Side-chain changes in a minibinder against thiopurine S-methyltransferase

An isoleucine on one of the target's helices offered a branched, greasy side chain, and the first helix of a 68-residue minibinder lay against it. The target was thiopurine S-methyltransferase from Pseudomonadota. Every structure and every change in binding described here was predicted by computation, not measured.

Target sequence: MQHDFWHDKWKTNSIGFHQNQPHTLLTKYFPYLNLAKGATIFVPLCGKSLDINWLIEQGYHVIGIDLSPIAIQDLILDLGLTFQEAKIGHLTHFQHTQIDLFVGDFFELTAAQIGKIDAIYDRAALIALPEQMRTSYTQHLLKITNQAPQLLISLDYDQNLLAGPPFSVPEYELAAHYASYYDIKLLASNTENLKGKLTAYEHAWCLSKHSTND

Starting binder: MSKKEFEFLLEVAEYIKKLAKERGLDEDDTKFIILFILYDYNKKGYTDFEKEKDKIKKDFEEYIELYQ

Co-folded model of the target and the binder:
């Protein structure tokens, strides 16, 4: 018994309790978007290396941005890839054949800098922002991605019980941001125990362009 | 942003990560708080971390109290 007994106990008791795998809502429901191999996926406020790595393993090209230099440095390290670094506008750009990472302000990113986006994976981005930033965030996201379809992961809980972040973004707020641009479909709802203190609903949404688009 | 402004934001993120670890926050909560605080300091043109360090700590402690 030369192995850490505590570590072995956690391994044998649960897959995912150690949070060393991509989000199950991502792996289960991202295929619902039915994207071609080589599709380009935009991941705003990206900090989840296992999700990013999963998207790359599925054959997608990933474009990510985060304001936190640490988040991007940690992501680069976890991916184990070699990047070319350059400046572009007010952003730092890390380039690789499978993934492009930007460090800087999301609101400074332009459509010209990221090119054509085939889909958006929004996890831990919308819900990371205070209410007063969400309208600007969603409008900018729509603009730079040309309203690409999305897999969106939201939380829904009583905001009076926890201040956030992560924030509660219920269905009526999603509709206020997005219903003019997308058909909004609930794919799944799970419960999540936030901080051991309250039950929240975690929702996976497919946001697809209206059928009369173009 | 300038190189000095980028380095300022990096120092802020490292400092908040250290403070979060001392409070026992998990990785996800730490990333949320870092992002939240960085947007407060983004585009302010600050370049001197030591000058702003006490304010940053006060902001972190305030958010921890609310986040609890």
């Amino acid at each position: 018994m030369q192995h850490d007994f505590w570590h072995d106990k956690w391994k044998t008791n649960s897959i995912g309790f150690h949070q060393n795998q991509p989000h199950t809502l991502l792996t289960k429901y991202f295929p619902y978007l039915n994207l071609a191999k080589g599709a380009t996926i935009f991941v705003p406020l990206c900090g989840k290396s296992l999700d990013i790595n999963w998207l790359i393993e599925q054959g997608y090209h990933v474009i990510g941005i985060d304001l936190s230099p640490i988040a991007i440095q940690d992501l680069i390290l976890d991916l184990g890839l070699t990047f070319q670094e350059a400046k572009i506008g007010h952003l730092t750009h890390f380039q690789h054949t499978q993934i492009d990472l930007f460090v800087g302000d999301f609101f400074e990113l332009t459509a010209a800098q990221i090119g054509k986006i085939d889909a958006i994976y929004d996890r831990a981005a919308l819900i990371a922002l205070p209410e007063q930033m969400r309208t600007s965030y969603t409008q900018h996201l729509l603009k730079i991605t040309n309203q690409a379809p999305q897999l969106l992961i939201s939380l829904d809980y009583d905001q009076n019980l926890l201040a956030g972040p992560p924030f509660s973004v219920p269905e009526y707020e999603l509709a206020a941001h997005y219903a003019s641009y997308y058909d909004i479909k609930l794919l799944a709802s799970n419960t999540e125990n936030l901080k051991g203190k309250l039950t929240a609903y975690e929702h996976a949404w497919c946001l697809s362009k209206h059928s009369t688009n173009d | 942003m300038s190189k000095k402004e980028f380095e300022f934001l990096l120092e802020v993120a490292e400092y908040i990560k250290k403070l979060a670890k001392e409070r026992g926050l998990d990785e996800d909560d730490t990333k949320f708080i870092i992002l939240f605080i960085l947007y407060d300091y983004n585009k302010k043109g600050y370049t001197d971390f030591e000058k702003e360090k006490d304010k940053i700590k006060k902001d972190f402690e305030e958010y921890i109290e609310l986040y609890q």

That isoleucine was the target's Ile70, next to Pro69. The binder's helix 2 covered a neighbouring hydrophobic surface that included Leu67, Phe107, Met133 and the Pro165 loop, and helix 3 also reached that loop. Each variant was compared with the reference, the best design so far, beginning with the starting binder.

1. Phe32Tyr, in the binder's helix 2, was predicted to bind far worse. The phenylalanine had nestled among the target's Ala124, Ile127, Ala128, Pro165 and Pro166, whereas the variant could not be placed reliably on the target. Tyrosine adds a hydroxyl that needs room and a polar partner or water, which this particular design may not have provided. The change was dropped.

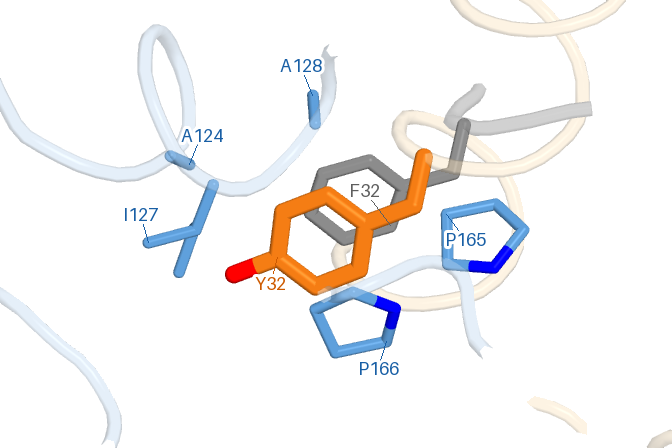
Phe32Tyr, with the old side chain in gray, the new one in orange, and the target's Ala124, Ile127, Ala128, Pro165 and Pro166 in blue. Here and below, any dashes link polar atoms that lie close in one sampled model; only those that persist from model to model count as bonds in the text.

2. With Tyr67Glu, in helix 3, the binder was predicted to bind far worse. The tyrosine had rested against the target's Gly164, Pro165 and Lys195, hydrogen bonding to Lys195 and to the Pro165 backbone. No dependable arrangement emerged with glutamate. Any attraction to the lysine apparently could not replace an aromatic ring lying against the loop, so Tyr67 stayed.

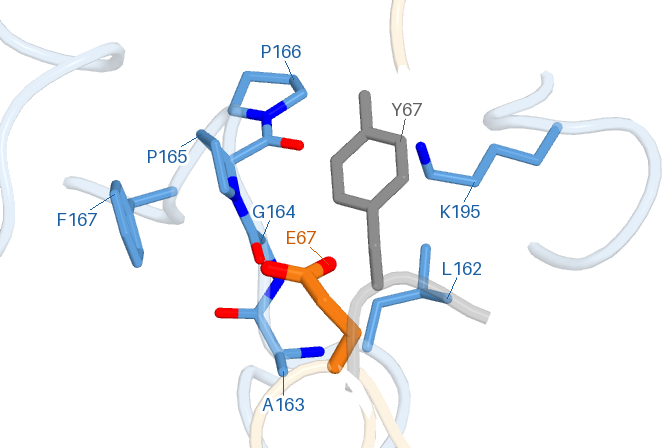
Tyr67Glu, overlaid on the reference pose, beside the target's Gly164, Pro165, Phe167 and Lys195.

3. Leu9Glu, in helix 1, gave a variant that was predicted to bind worse. Leucine had only grazed the target's Leu67 and Pro69, while glutamate lay against Pro69. The binder's Leu35 gained contact with Leu67, but its Asp28, Lys31 and Tyr39 lost their links to the target's Lys48, Gly47 backbone and Phe107, respectively. Placing a charge against a nonpolar patch may have cost more than the closer contact returned, and the change was discarded.

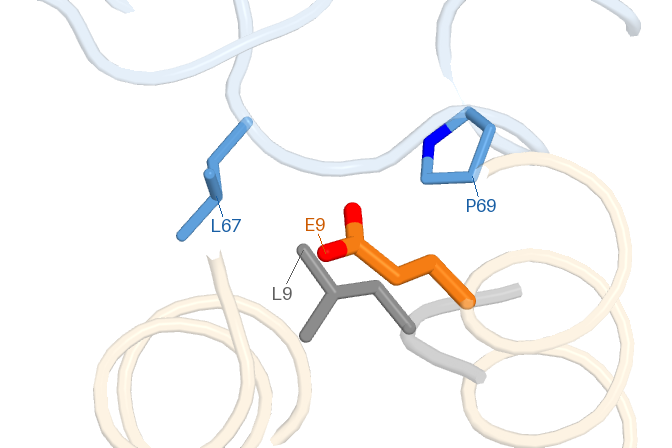
Leu9Glu beside the target's Leu67 and Pro69.

4. Tyr39Val, in helix 2, was predicted to bind worse than the reference. The tyrosine had spanned the target's Leu67, Phe107 and Met133, and with valine the binder's position became uncertain. Valine is hydrophobic, but it is poorly suited to helices and was probably too short to cover this patch. The reference stood.

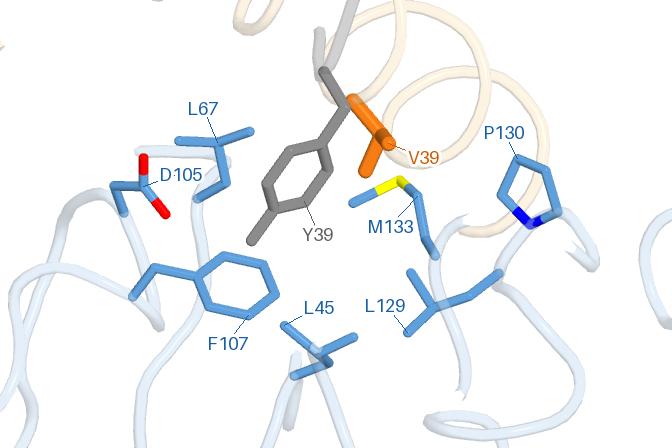
Tyr39Val among target residues including Leu67, Phe107 and Met133.

5. The Leu38Ile variant was predicted to bind worse. Both side chains touched the target's Leu67 and Ser68 from helix 2. Nearby, the binder's Leu35 gained contact with Leu67, its Tyr39 left the target's Phe107, and its Asn42 lost a hydrogen bond to the target's Asp105. Isoleucine branches closer to the backbone and may have nudged the helix, though its own contacts did not explain the result. Leucine was retained.

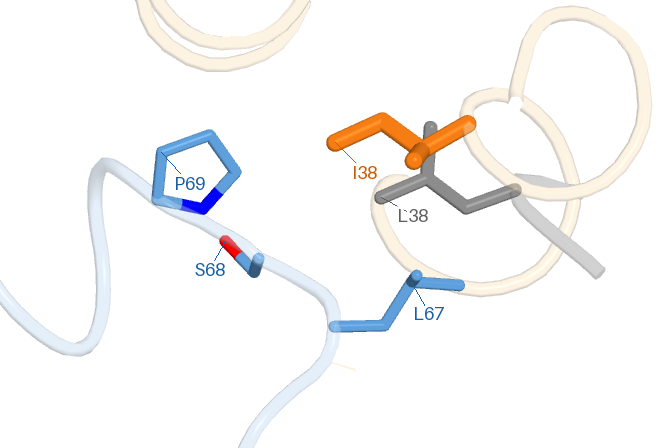
Leu38Ile with the target's Leu67, Ser68 and Pro69.

6. With Tyr39Ala, the design was predicted to bind far worse. The ring that had met the target's Leu67, Phe107 and Met133 was gone, leaving a methyl group, and no trustworthy complex was obtained. Together with the valine result, this suggested that the patch needed a large side chain to cover it. Tyr39 stayed.

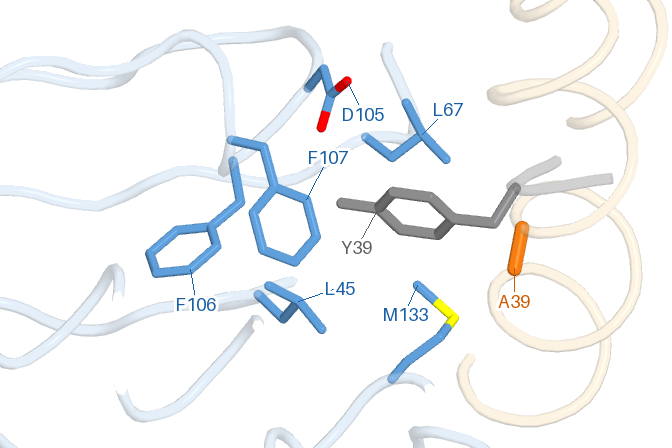
Tyr39Ala near the target's Leu67, Phe106, Phe107 and Met133.

7. Leu10Lys, in helix 1, was predicted to bind better. Leucine had touched the target's Pro69 and Ile70, while lysine kept only Pro69. The binder's Met1 gained a hydrogen bond from its backbone to the target's His90, and its Leu9 settled against Leu67. Its Glu27 replaced Asp28 in the salt bridge to the target's Lys48, and its Lys31 lost the bond to the Gly47 backbone. Lysine can lay its hydrocarbon stem on a proline while keeping its charge in water, which may have suited this spot. The variant became the reference.

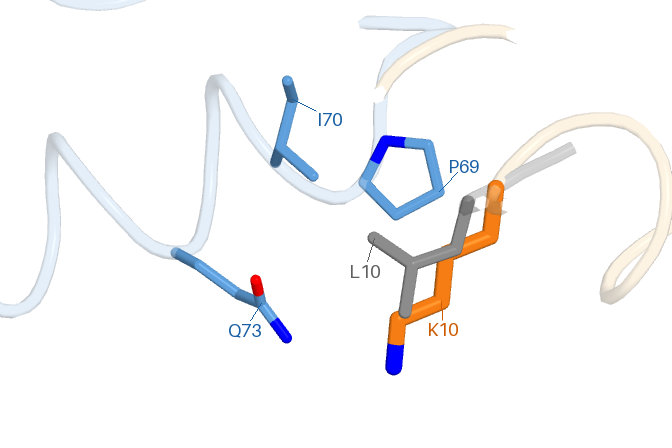
Leu10Lys beside the target's Pro69, Ile70 and Gln73.

8. Gln68Trp, at the binder's C-terminus, left predicted binding about the same. The backbone hydrogen bond to the target's Lys197 persisted, as it required no particular side chain, and tryptophan added contact with Lys195. An extra contact at a probably mobile chain end seemed to be worth little. The change was not kept.

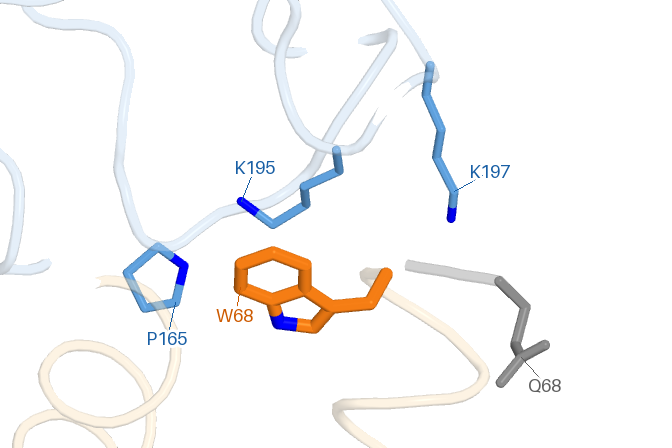
Gln68Trp, with the earlier binder overlaid on the new pose, near the target's Pro165, Lys195 and Lys197.

9. Ala13Met, in helix 1, was predicted to bind far worse. Alanine had sat directly against the target's Ile70, and the methionine variant found no convincing placement. The likely problem was crowding, since a methyl group lets a helix approach more closely than a long side chain does. Alanine remained.

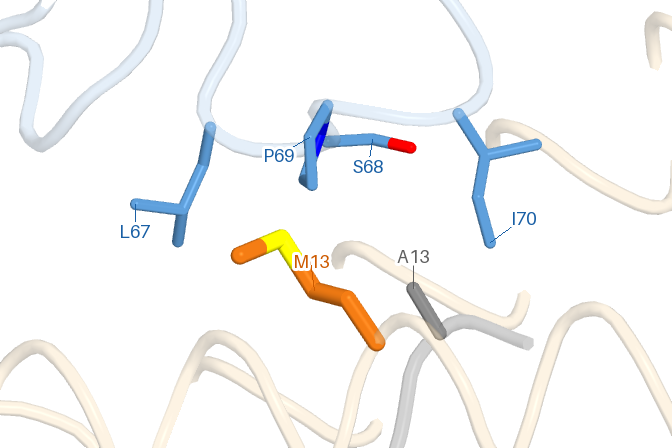
Ala13Met with the target's Leu67, Ser68, Pro69 and Ile70.

10. The Leu66Pro variant was predicted to bind about as well as the reference. Leucine, near the end of helix 3, had only brushed the target's Ala163, and proline made no lasting contact. The salt bridge to the target's Lys48 passed back from Glu27 to Asp28. The binder's Leu35 met the target's Leu45 and its Tyr39 bonded to the Phe106 backbone, while its Lys31 lost hydrogen bonds to the backbones of Leu45 and Ala124. Proline usually disrupts helices, but so near the terminus there was perhaps little to disturb. The reference was unchanged.

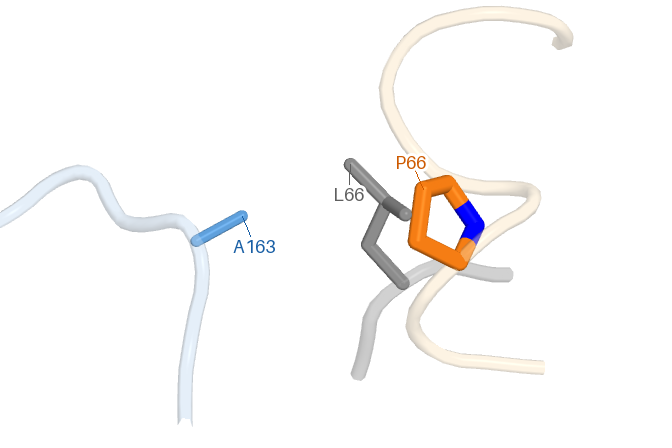
Leu66Pro near the target's Ala163.

11. Phe6Leu, in helix 1, made no appreciable difference to predicted binding. Phenylalanine had reached the target's Pro69 and Val103, whereas the smaller leucine reached only Pro69. The ring's contact with Val103 therefore appeared dispensable, although the change was not carried forward.

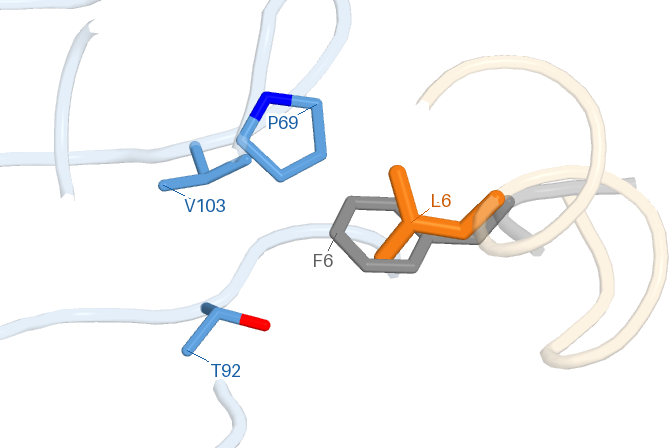
Phe6Leu with the target's Pro69, Thr92 and Val103.

12. With Phe6Thr, the binder was predicted to bind about equally well. Small, polar threonine gave up the contacts with the target's Pro69 and Val103 and formed no consistent replacements. Position 6 thus seemed to contribute little, a reminder that touching the target does not make a residue essential. The reference kept phenylalanine.

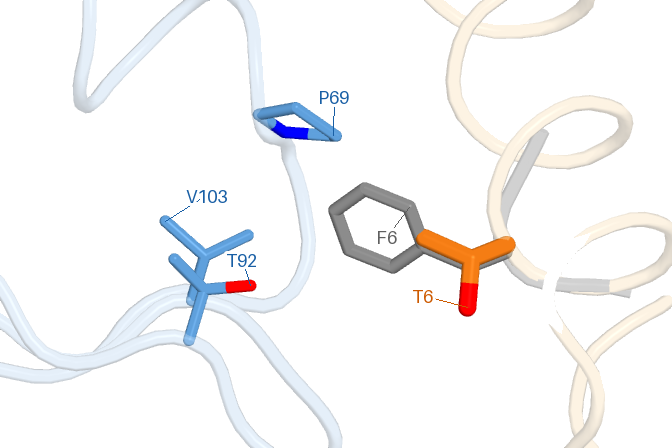
Phe6Thr with the target's Pro69, Thr92 and Val103.

13. Lys17Leu, in helix 1, produced a design that was predicted to bind far worse. Lysine had leaned on the target's Ile70 and formed a salt bridge with Asp74, while the variant's position on the target was unresolved. Leucine supplies hydrocarbon but lacks lysine's reach and charge, and it probably made a poor neighbour for the aspartate. Lys17 stayed.

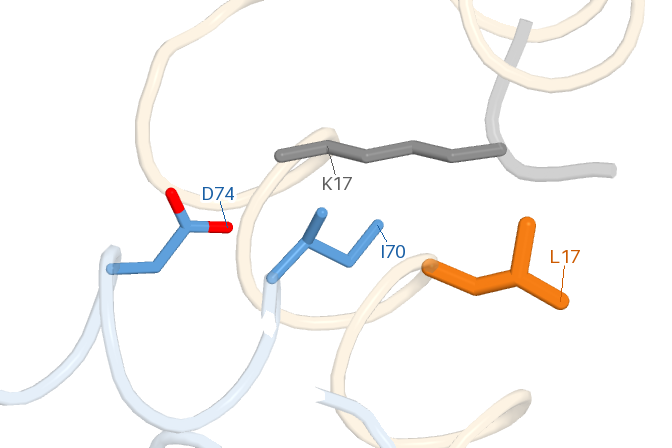
Lys17Leu, overlaid on the reference pose, beside the target's Ile70 and Asp74.

14. Phe32Tyr, now made in the reference carrying Lys10, was predicted to bind far better. Tyrosine kept the contacts with the target's Ala128, Pro165 and Pro166 but left Ala124 and Ile127. The binder's Met1 traded a backbone hydrogen bond to the target's His90 for one to Leu91 and met Val103, while its Phe6 reached Thr92. Its Leu9 left the target's Leu67, and its Glu27 lost the salt bridge to Lys48. These distant shifts suggested a slightly different seating that could accommodate the hydroxyl. Only Leu10Lys separated this variant from variant 1, so the benefit depended on that change, though the contacts did not reveal how. This variant became the reference.

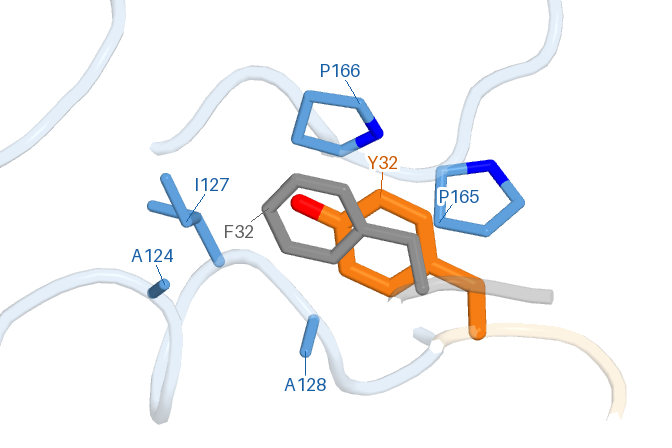
Phe32Tyr among the target's Ala124, Ile127, Ala128, Pro165 and Pro166.

15. Tyr39Phe was predicted to bind much as the reference did. Phenylalanine kept the contacts with the target's Leu67 and Met133, lost Asp105 and Phe107, and gained Leu129. Set beside valine and alanine, this suggested that the ring mattered at position 39 and the hydroxyl was optional. The change was not adopted.

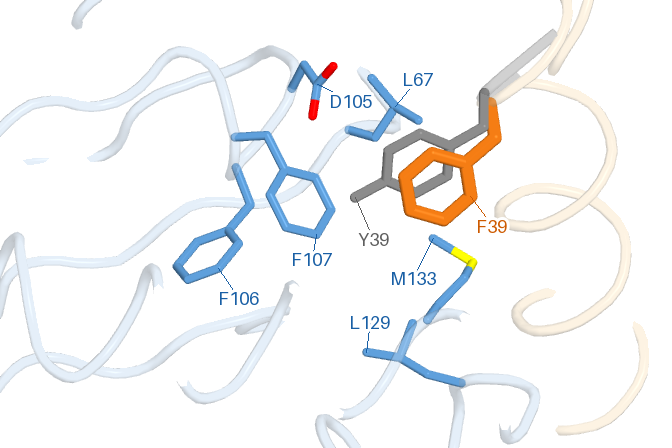
Tyr39Phe among the target's Leu67, Asp105, Phe107, Leu129 and Met133.

The best design overall was Leu10Lys+Phe32Tyr. It was predicted to bind far better than the starting binder, and its interface was modelled with confidence.

Final binder: MSKKEFEFLKEVAEYIKKLAKERGLDEDDTKYIILFILYDYNKKGYTDFEKEKDKIKKDFEEYIELYQ

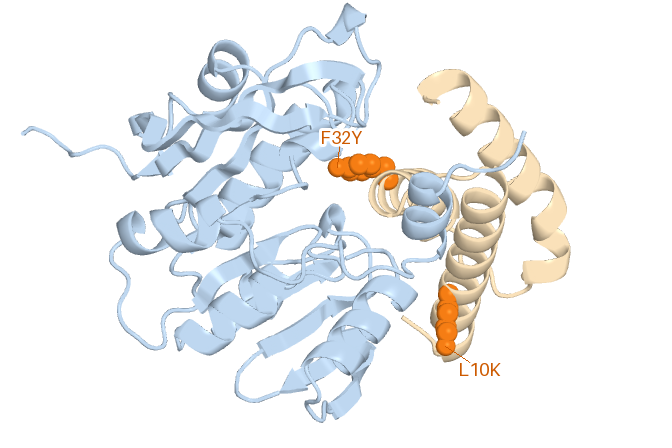
The whole final complex, with the target in pale blue, the binder in pale orange, and the side chains changed by Leu10Lys+Phe32Tyr as orange spheres.

The predictions favored aromatic rings over the target's hydrophobic surfaces: tyrosine or phenylalanine at binder position 39 against Leu67 and Met133, and tyrosine at 67 against the Pro165 loop. The binder's Phe36 also lay on that loop but was never varied. At position 32 they favored tyrosine when position 10 was lysine, and phenylalanine when it was leucine, so a rejected change could be worth revisiting in a new background. Around the target's Pro69 and Ile70, they favored a small residue at binder position 13, flanked by lysines at 10 and 17.

Binder positions 6, 66 and 68 tolerated the changes tried without gaining from them. The predictions argued against glutamate at 9 or 67, bulk at 13, leucine at 17, isoleucine in place of leucine at 38, and a short side chain at 39.